A minibinder against a papain-family peptidase domain

A tyrosine that offers its backbone for hydrogen bonding marks the site on this target, a peptidase C1A papain C-terminal domain-containing protein from Pentapetalae. Around it lie nonpolar strand residues, a second tyrosine and an acidic loop.

Target sequence: MKSSRPLVMDTRSPPTQGYPTQHHLGSCWAFSTIAATEGITQLTTGKLISLSEQELVDCDRSGQDAGCEGGYMEGGFAFIVQNKGIATETIYPYSATDGTCNTKKEASHAAKIGGYENVPANSESALLKAVANQPISVSIDAGGASFQFYSSGIFTGDCGTDLDHGVTAVGYGTTADGTKYWLVKNSWGTSWGEEGYIRMQRDIAAKEGLCGIAMDSSYPTA

Starting binder, 65 residues: MYFPPNFIAESVARQQAQDNPDGLKKLLIAIKKDDPNAFDDSVKEYLQKFVEEGLLTEEDVKEIL

Predicted structure:
Amino acid sequence: MKSSRPLVMDTRSPPTQGYPTQHHLGSCWAFSTIAATEGITQLTTGKLISLSEQELVDCDRSGQDAGCEGGYMEGGFAFIVQNKGIATETIYPYSATDGTCNTKKEASHAAKIGGYENVPANSESALLKAVANQPISVSIDAGGASFQFYSSGIFTGDCGTDLDHGVTAVGYGTTADGTKYWLVKNSWGTSWGEEGYIRMQRDIAAKEGLCGIAMDSSYPTA
Amino acid sequence: MYFPPNFIAESVARQQAQDNPDGLKKLLIAIKKDDPNAFDDSVKEYLQKFVEEGLLTEEDVKEIL
């Protein structure tokens, strides 16, 4: 399974700048991994613990995970399993850069997971069942201008299915006029979209879902 | 398994309330404007827990609900 490409970034900058690429690459895969891990930790322990994206960036170097140059949420989950946990945001704070793994902080295991699983691909109905239980890491095509300049409302496109960004599906609903949507947490800061979130049309005709949201989804298990 | 018609994960709302309570309020108000059924009993329950914990005020919840 593929989750996201190296272009996945958490810049916290608005995507409205006309610059060439920013000098620091994002770590959206780490933010999605952590959001899903925080979700299952709250569900199983009753405690919401803010967990460290920076530990993933610095310390998860196995496979295709390359810190601010990109990674996969499944790789992040596998790291947390192998490491027997992950530190708090407070102990191992986010620096938005590639750092050297701090093995003393890495040993501070504030939360752990038992494994991870994939949602059956290309089924928004399977994704709905999964999201109803916990936050789900999803991959999307975020490379188009329509997505990058989203500001509010229900996003209906246009976008392709060239998955390049990891985000987290955290809810769903239906507007009064009948438009179904996913509530998705992005990692581009609170000034993007609706306080850092996007509502994406749900149950479209294409089995891949809007922007490919149903193509490559995963979640941690307790 | 029962699948409610609307769902918003408590863990995400709690983290938002801890980090940016005004942002959570704005987000939920925007959702309610378009989706008046978004806030079932489970959402109301955890918003009240957030008030008890001091993450939101009763006025914040009144503006949301």

All structures and binding effects here come from assessing computer models, not from measurement.

In the starting complex, binder loop residues Phe7 and Ala9 pair their backbones with target Tyr172 and Val170. The binder's first helix reaches target Gln42, Leu48 and Tyr197, while its second runs from target Glu195 to Thr175. Each mutant is compared with its parent, the best design up to that point, and all substitutions are in the binder.

1. Ala9→Met with Gln15→Arg greatly reduces predicted binding. Methionine keeps the backbone bond to target Val170 and the contact with Pro135, adding Gln134. In the first helix, Gln15 hydrogen-bonds to target Glu38 and Lys185; arginine forms a salt bridge with Glu38 and meets Tyr19, but leaves Lys185 and Leu48. A neutral amide may better suit a spot between opposite charges, although either substitution could be responsible.

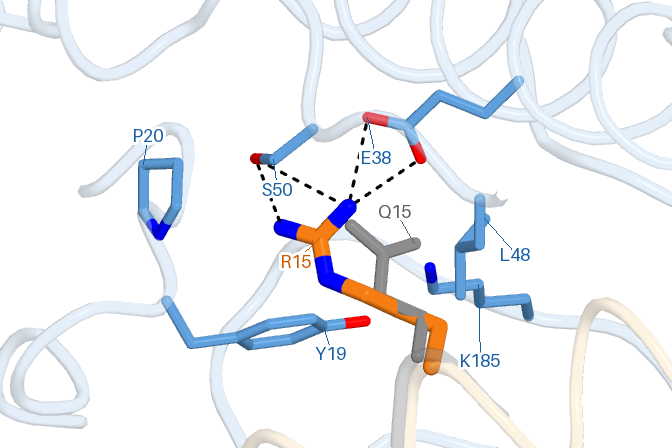
Gln15→Arg near target Tyr19, Glu38 and Lys185, with the old side chain gray, the new one orange and target residues blue. Here and below, any dashes link polar atoms that lie close in one sampled model; a bond that most other predictions lack is treated as absent in the text.

2. Val12→Phe with Asp35→Asn gives a much poorer predicted binder. The ring retains valine's contacts with target Val170 and Tyr197 and reaches Leu183, while the loop asparagine loses aspartate's hydrogen bond to target Tyr181. Binder Ile31 leaves target Leu183, and binder Leu27 leaves target Glu194 and Glu195, suggesting that the pair displaces the second helix.

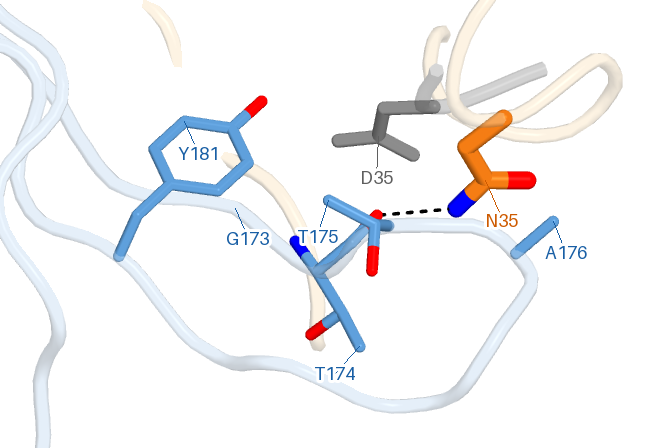
Asp35→Asn beside target Thr174, Thr175, Ala176 and Tyr181.

3. Ala9→Lys with Asn20→Asp is predicted to weaken binding sharply. The mutant cannot be placed reliably, so its contacts are unknown. In the parent, Ala9 rests against target Pro135, whereas loop residue Asn20 only grazes target Thr190 and Glu195. Lysine may be too long and polar for the first site, and aspartate could be repelled at the second.

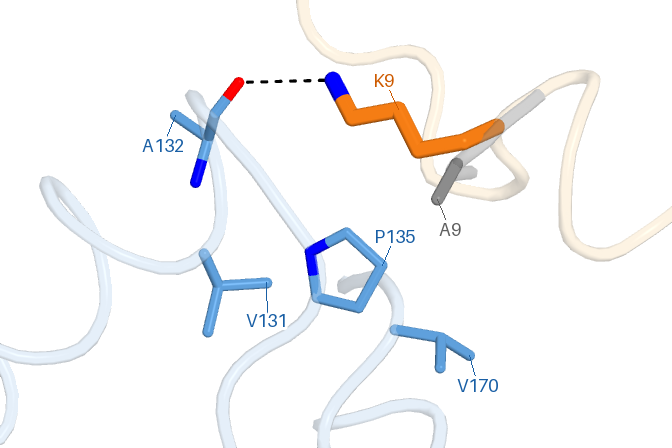
Ala9→Lys among target Val131, Ala132, Pro135 and Val170.

4. Phe7→Glu makes the modelled interaction far weaker. The parent's ring lies against target Val131, Ala132 and Tyr172, and no dependable arrangement emerges without it. Glutamate could in principle make the same backbone bond, so the likely cost is exchanging a broad nonpolar surface for a charge that prefers water.

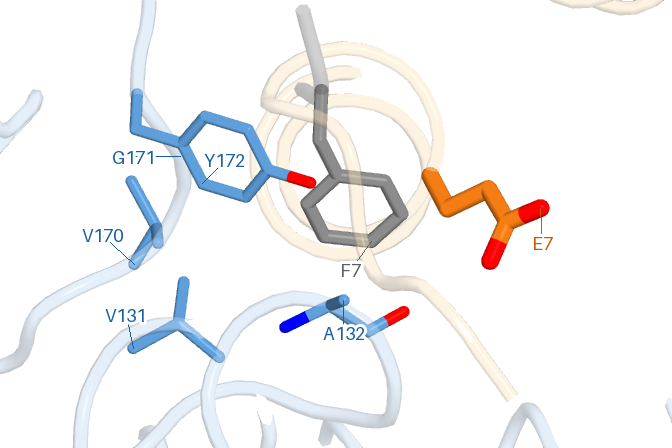
Phe7→Glu, overlaid on the parent's pose, near target Val131, Ala132 and Tyr172.

5. Ile8→His is expected to reduce affinity severely. This loop isoleucine touches target Leu183, between the binder's two backbone-paired residues. The mutant's placement is uncertain, but a flat, polar imidazole is plausibly a poor partner for leucine.

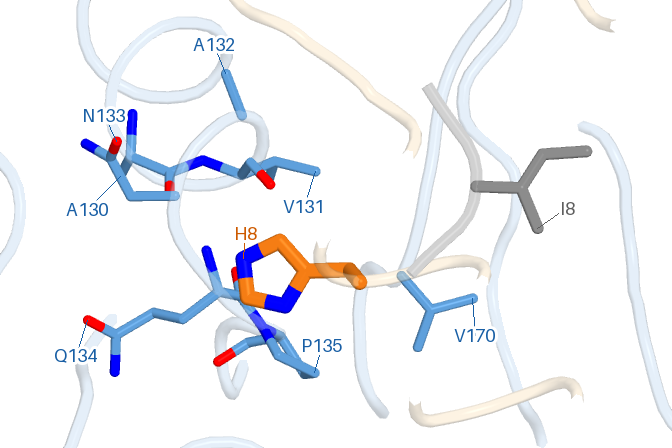
Ile8→His, superimposed on the parent's pose, with target Val131, Pro135 and Val170.

6. With Leu27→Trp and Asp34→Arg, predicted binding falls steeply. Both sit in the second helix, where Leu27 contacts target Glu194, Glu195 and Tyr197, and Asp34 forms a salt bridge with target Arg199. Crowding by the indole and repulsion between arginines are both reasonable explanations, with no trustworthy structure to distinguish them.

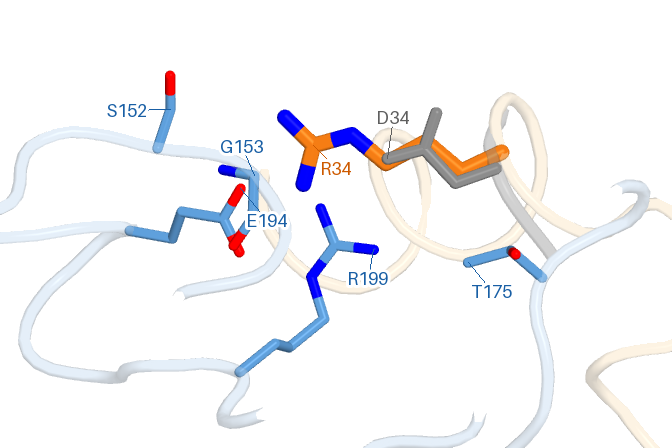
Asp34→Arg, laid over the parent's pose, near target Thr175, Glu194 and Arg199.

7. Ile8→Pro with Ala30→Ser yields a far poorer predicted binder. Its position on the target is unresolved. Proline removes the side chain that meets target Leu183 and may distort the paired loop. Ala30, in the second helix, only brushes target Glu194 and Arg199, but serine's lower helix propensity could also matter.

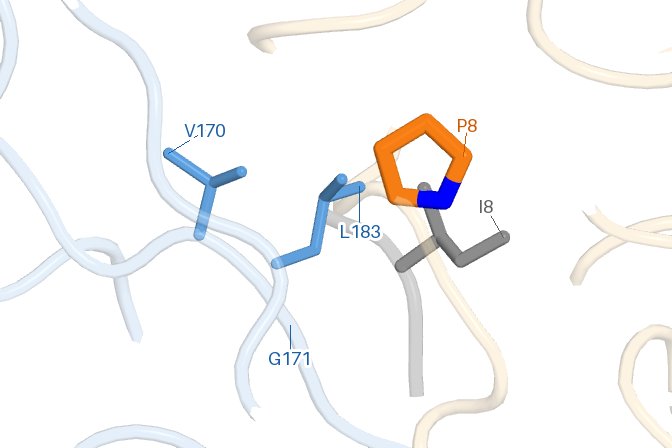
Ile8→Pro beside target Val170, Gly171 and Leu183.

8. Arg14→His with Asp34→Glu reduces predicted binding. Histidine keeps the first helix's contact with target Leu48 and adds a hydrogen bond to Gln42. Glutamate preserves aspartate's interactions with target Thr175, Ala176 and Arg199, including the salt bridge. The contacts do not explain the loss.

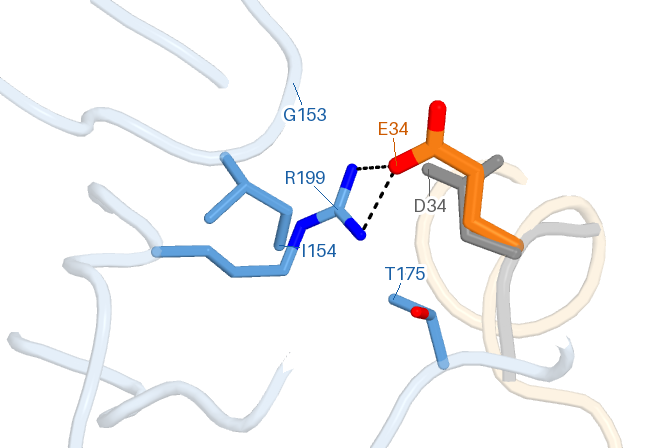
Asp34→Glu near target Thr175 and Arg199.

9. Ala9→Ile with Leu27→Gln is predicted to weaken binding greatly. No well-defined complex results. Branching at position 9 may crowd the backbone bond to target Val170, while glutamine offers a less hydrophobic partner to target Tyr197; their effects cannot be separated.

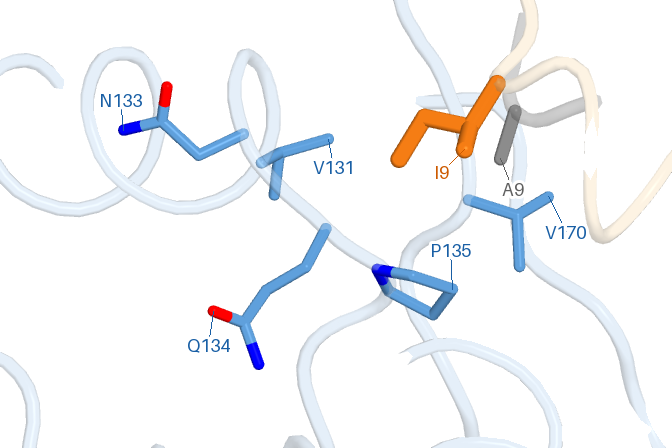
Ala9→Ile among target Gln134, Pro135 and Val170.

10. Lys26→Arg improves predicted binding. In the second helix, lysine lies against target Glu195; arginine keeps that contact and adds a salt bridge. Its longer reach and broad guanidinium group probably make the carboxylate easier to engage. This mutant becomes the parent.

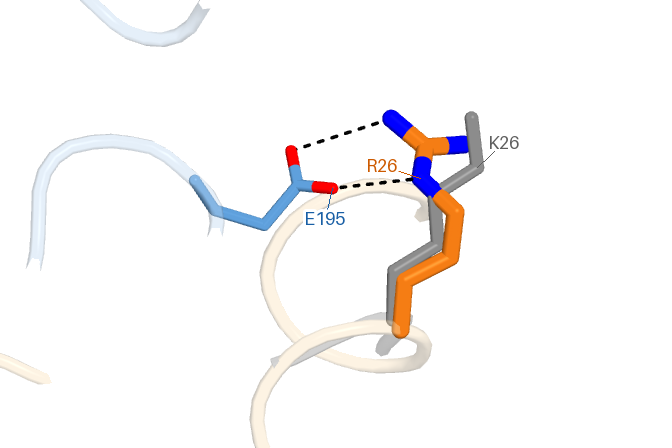
Lys26→Arg beside target Glu195.

11. After Leu27→Val, the modelled interaction gets much weaker. Leucine spans target Glu194, Glu195 and Tyr197, whereas the mutant has no reliable bound arrangement. Valine is shorter and less favorable in a helix, suggesting that nonpolar character alone is insufficient here.

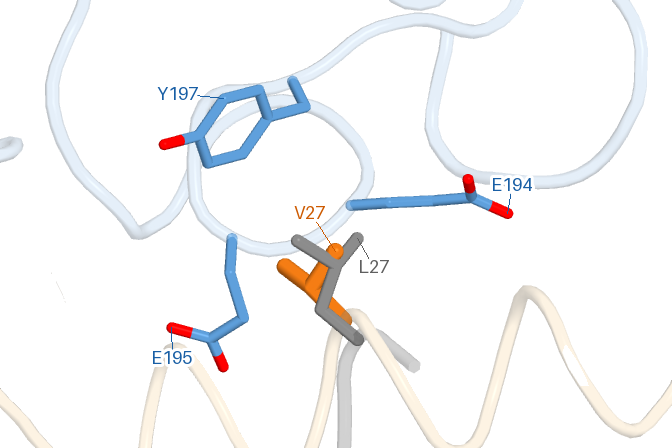
Leu27→Val facing target Glu194, Glu195 and Tyr197.

12. Arg26→Lys with Asp35→Thr is expected to enhance affinity. The reversion gives up the salt bridge to target Glu195, and threonine trades hydrogen bonds with target Thr174 and Tyr181 for contact with Thr175. The binder shifts: its Tyr2 bonds to the backbone of target Val131 and Gln134, while its Phe3, Pro4 and Phe7 lose some contacts. Since arginine is favored when tested alone, threonine probably supplies the gain, perhaps by permitting this shift. Both substitutions carry forward.

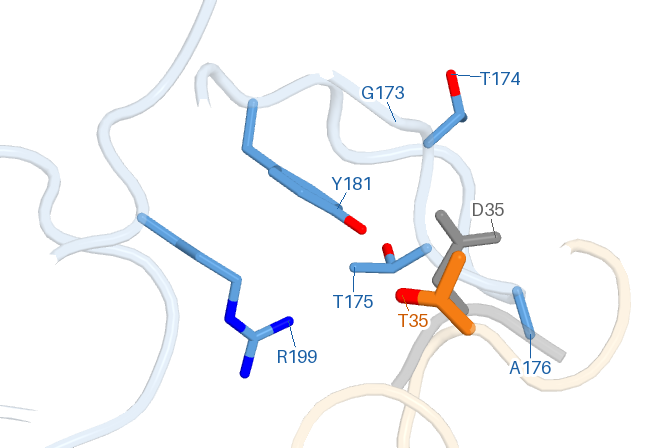
Asp35→Thr near target Thr174, Thr175 and Tyr181.

13. Ile8→Met with Gln16→Asp gives a better predicted binder. Methionine keeps the contact with target Leu183 and extends to Tyr197. Aspartate, in the first helix, retains glutamine's hydrogen bond to that tyrosine and also rests against it. Binder Tyr2 lets go, while binder Asn6 bonds to target Tyr181 and binder Phe7 renews its backbone bond with target Tyr172. A closer fit around Tyr197 may explain the gain, though neither substitution is tested alone. Both enter the parent.

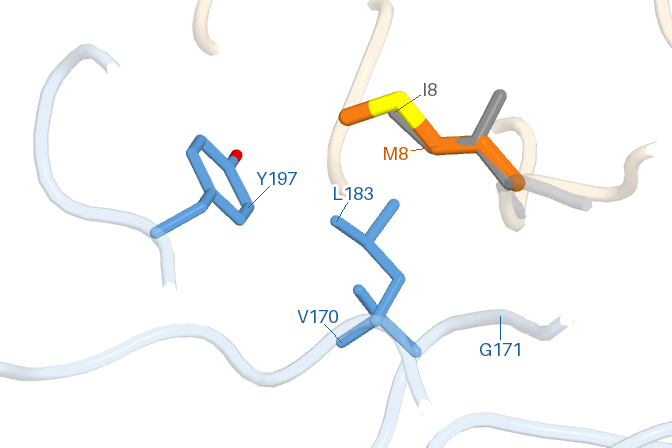
Ile8→Met among target Val170, Leu183 and Tyr197.

14. With Ala9→Val and Glu10→Met, predicted binding is greatly reduced. Valine keeps the backbone bond to target Val170, but now leans on that residue instead of Pro135. Early in the first helix, Glu10 hydrogen-bonds to target Gln42, whereas methionine finds no lasting partner. Binder Met8 also loses target Tyr197. Both added bulk and the missing polar bond may contribute.

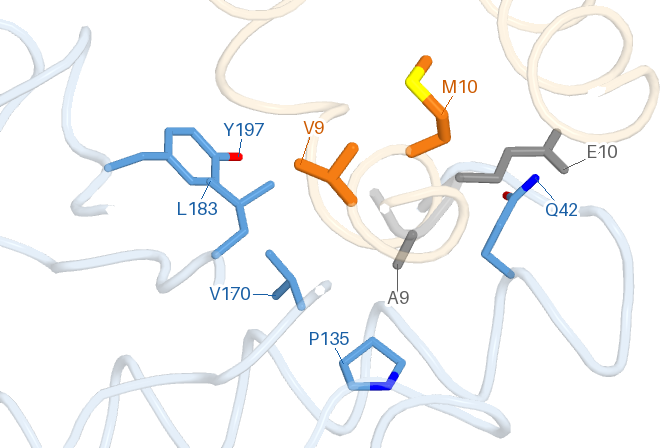
Ala9→Val and Glu10→Met near target Gln42, Pro135 and Val170.

15. Phe3→Tyr leaves predicted binding essentially unchanged. The ring moves from target Ala176 to Thr174 and Gly178, suggesting that this end of the binder loop can exchange one surface contact for another at little cost. The parent keeps phenylalanine.

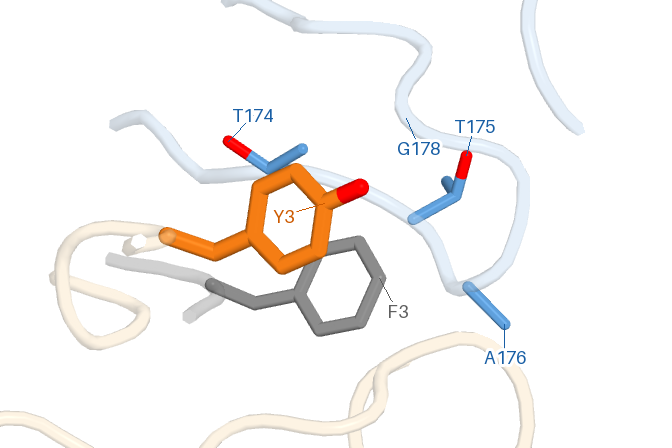
Phe3→Tyr beside target Thr174, Ala176 and Gly178.

16. Glu10→Pro with Val12→Ile is expected to reduce affinity sharply. The resulting complex is too uncertain to assign contacts. Proline cannot reproduce glutamate's side-chain hydrogen bonding near target Gln42, and isoleucine may overfill valine's place among target Val170, Lys185 and Tyr197. Neither is retained.

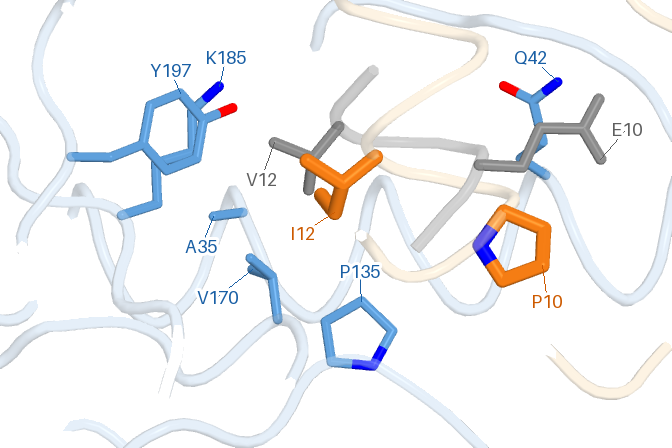
Glu10→Pro and Val12→Ile with target Gln42, Val170, Lys185 and Tyr197.

The best design is mutant 13, which differs from the start by Ile8→Met, Gln16→Asp and Asp35→Thr. Its predicted binding is much stronger than the starting design's, and its interface is modelled with confidence.

Final sequence: MYFPPNFMAESVARQDAQDNPDGLKKLLIAIKKDTPNAFDDSVKEYLQKFVEEGLLTEEDVKEIL

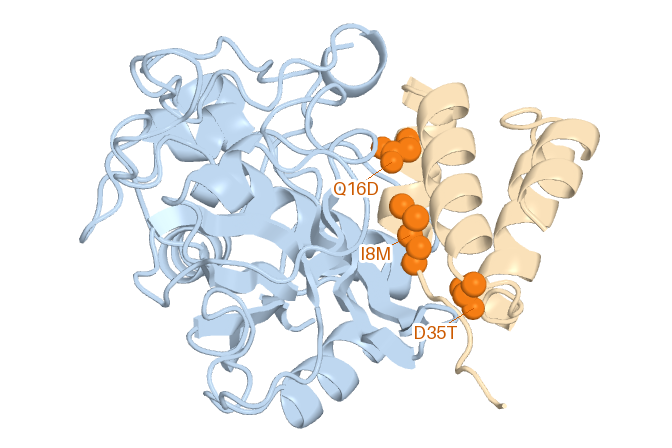
The final complex, with the target pale blue, the binder pale orange and the substituted side chains Met8, Asp16 and Thr35 as orange spheres.

For this target, the predictions favor a binder loop that pairs its backbone with target Val170 and Tyr172. That loop does best with a nonpolar ring at position 7, a flexible hydrophobic chain at 8 and a small alanine at 9, while position 3 accepts either aromatic residue tried. Around target Tyr197, the favored binder residues are Met8, compact Val12, hydrogen-bonding Asp16 and Leu27. Binder Glu10, Gln15 and Asp34 supply polar partners for target Gln42, Lys185 and Arg199, respectively. Threonine appears preferable at 35, and a basic residue at 26 faces target Glu195, although arginine there is untested alongside Thr35.

The predictions argue most directly against an acid at position 7, histidine at 8 and valine at 27. Larger residues at 9 or 12, proline at 8 or 10 and charge reversal at 34 also look unfavorable, but that evidence comes only from paired substitutions.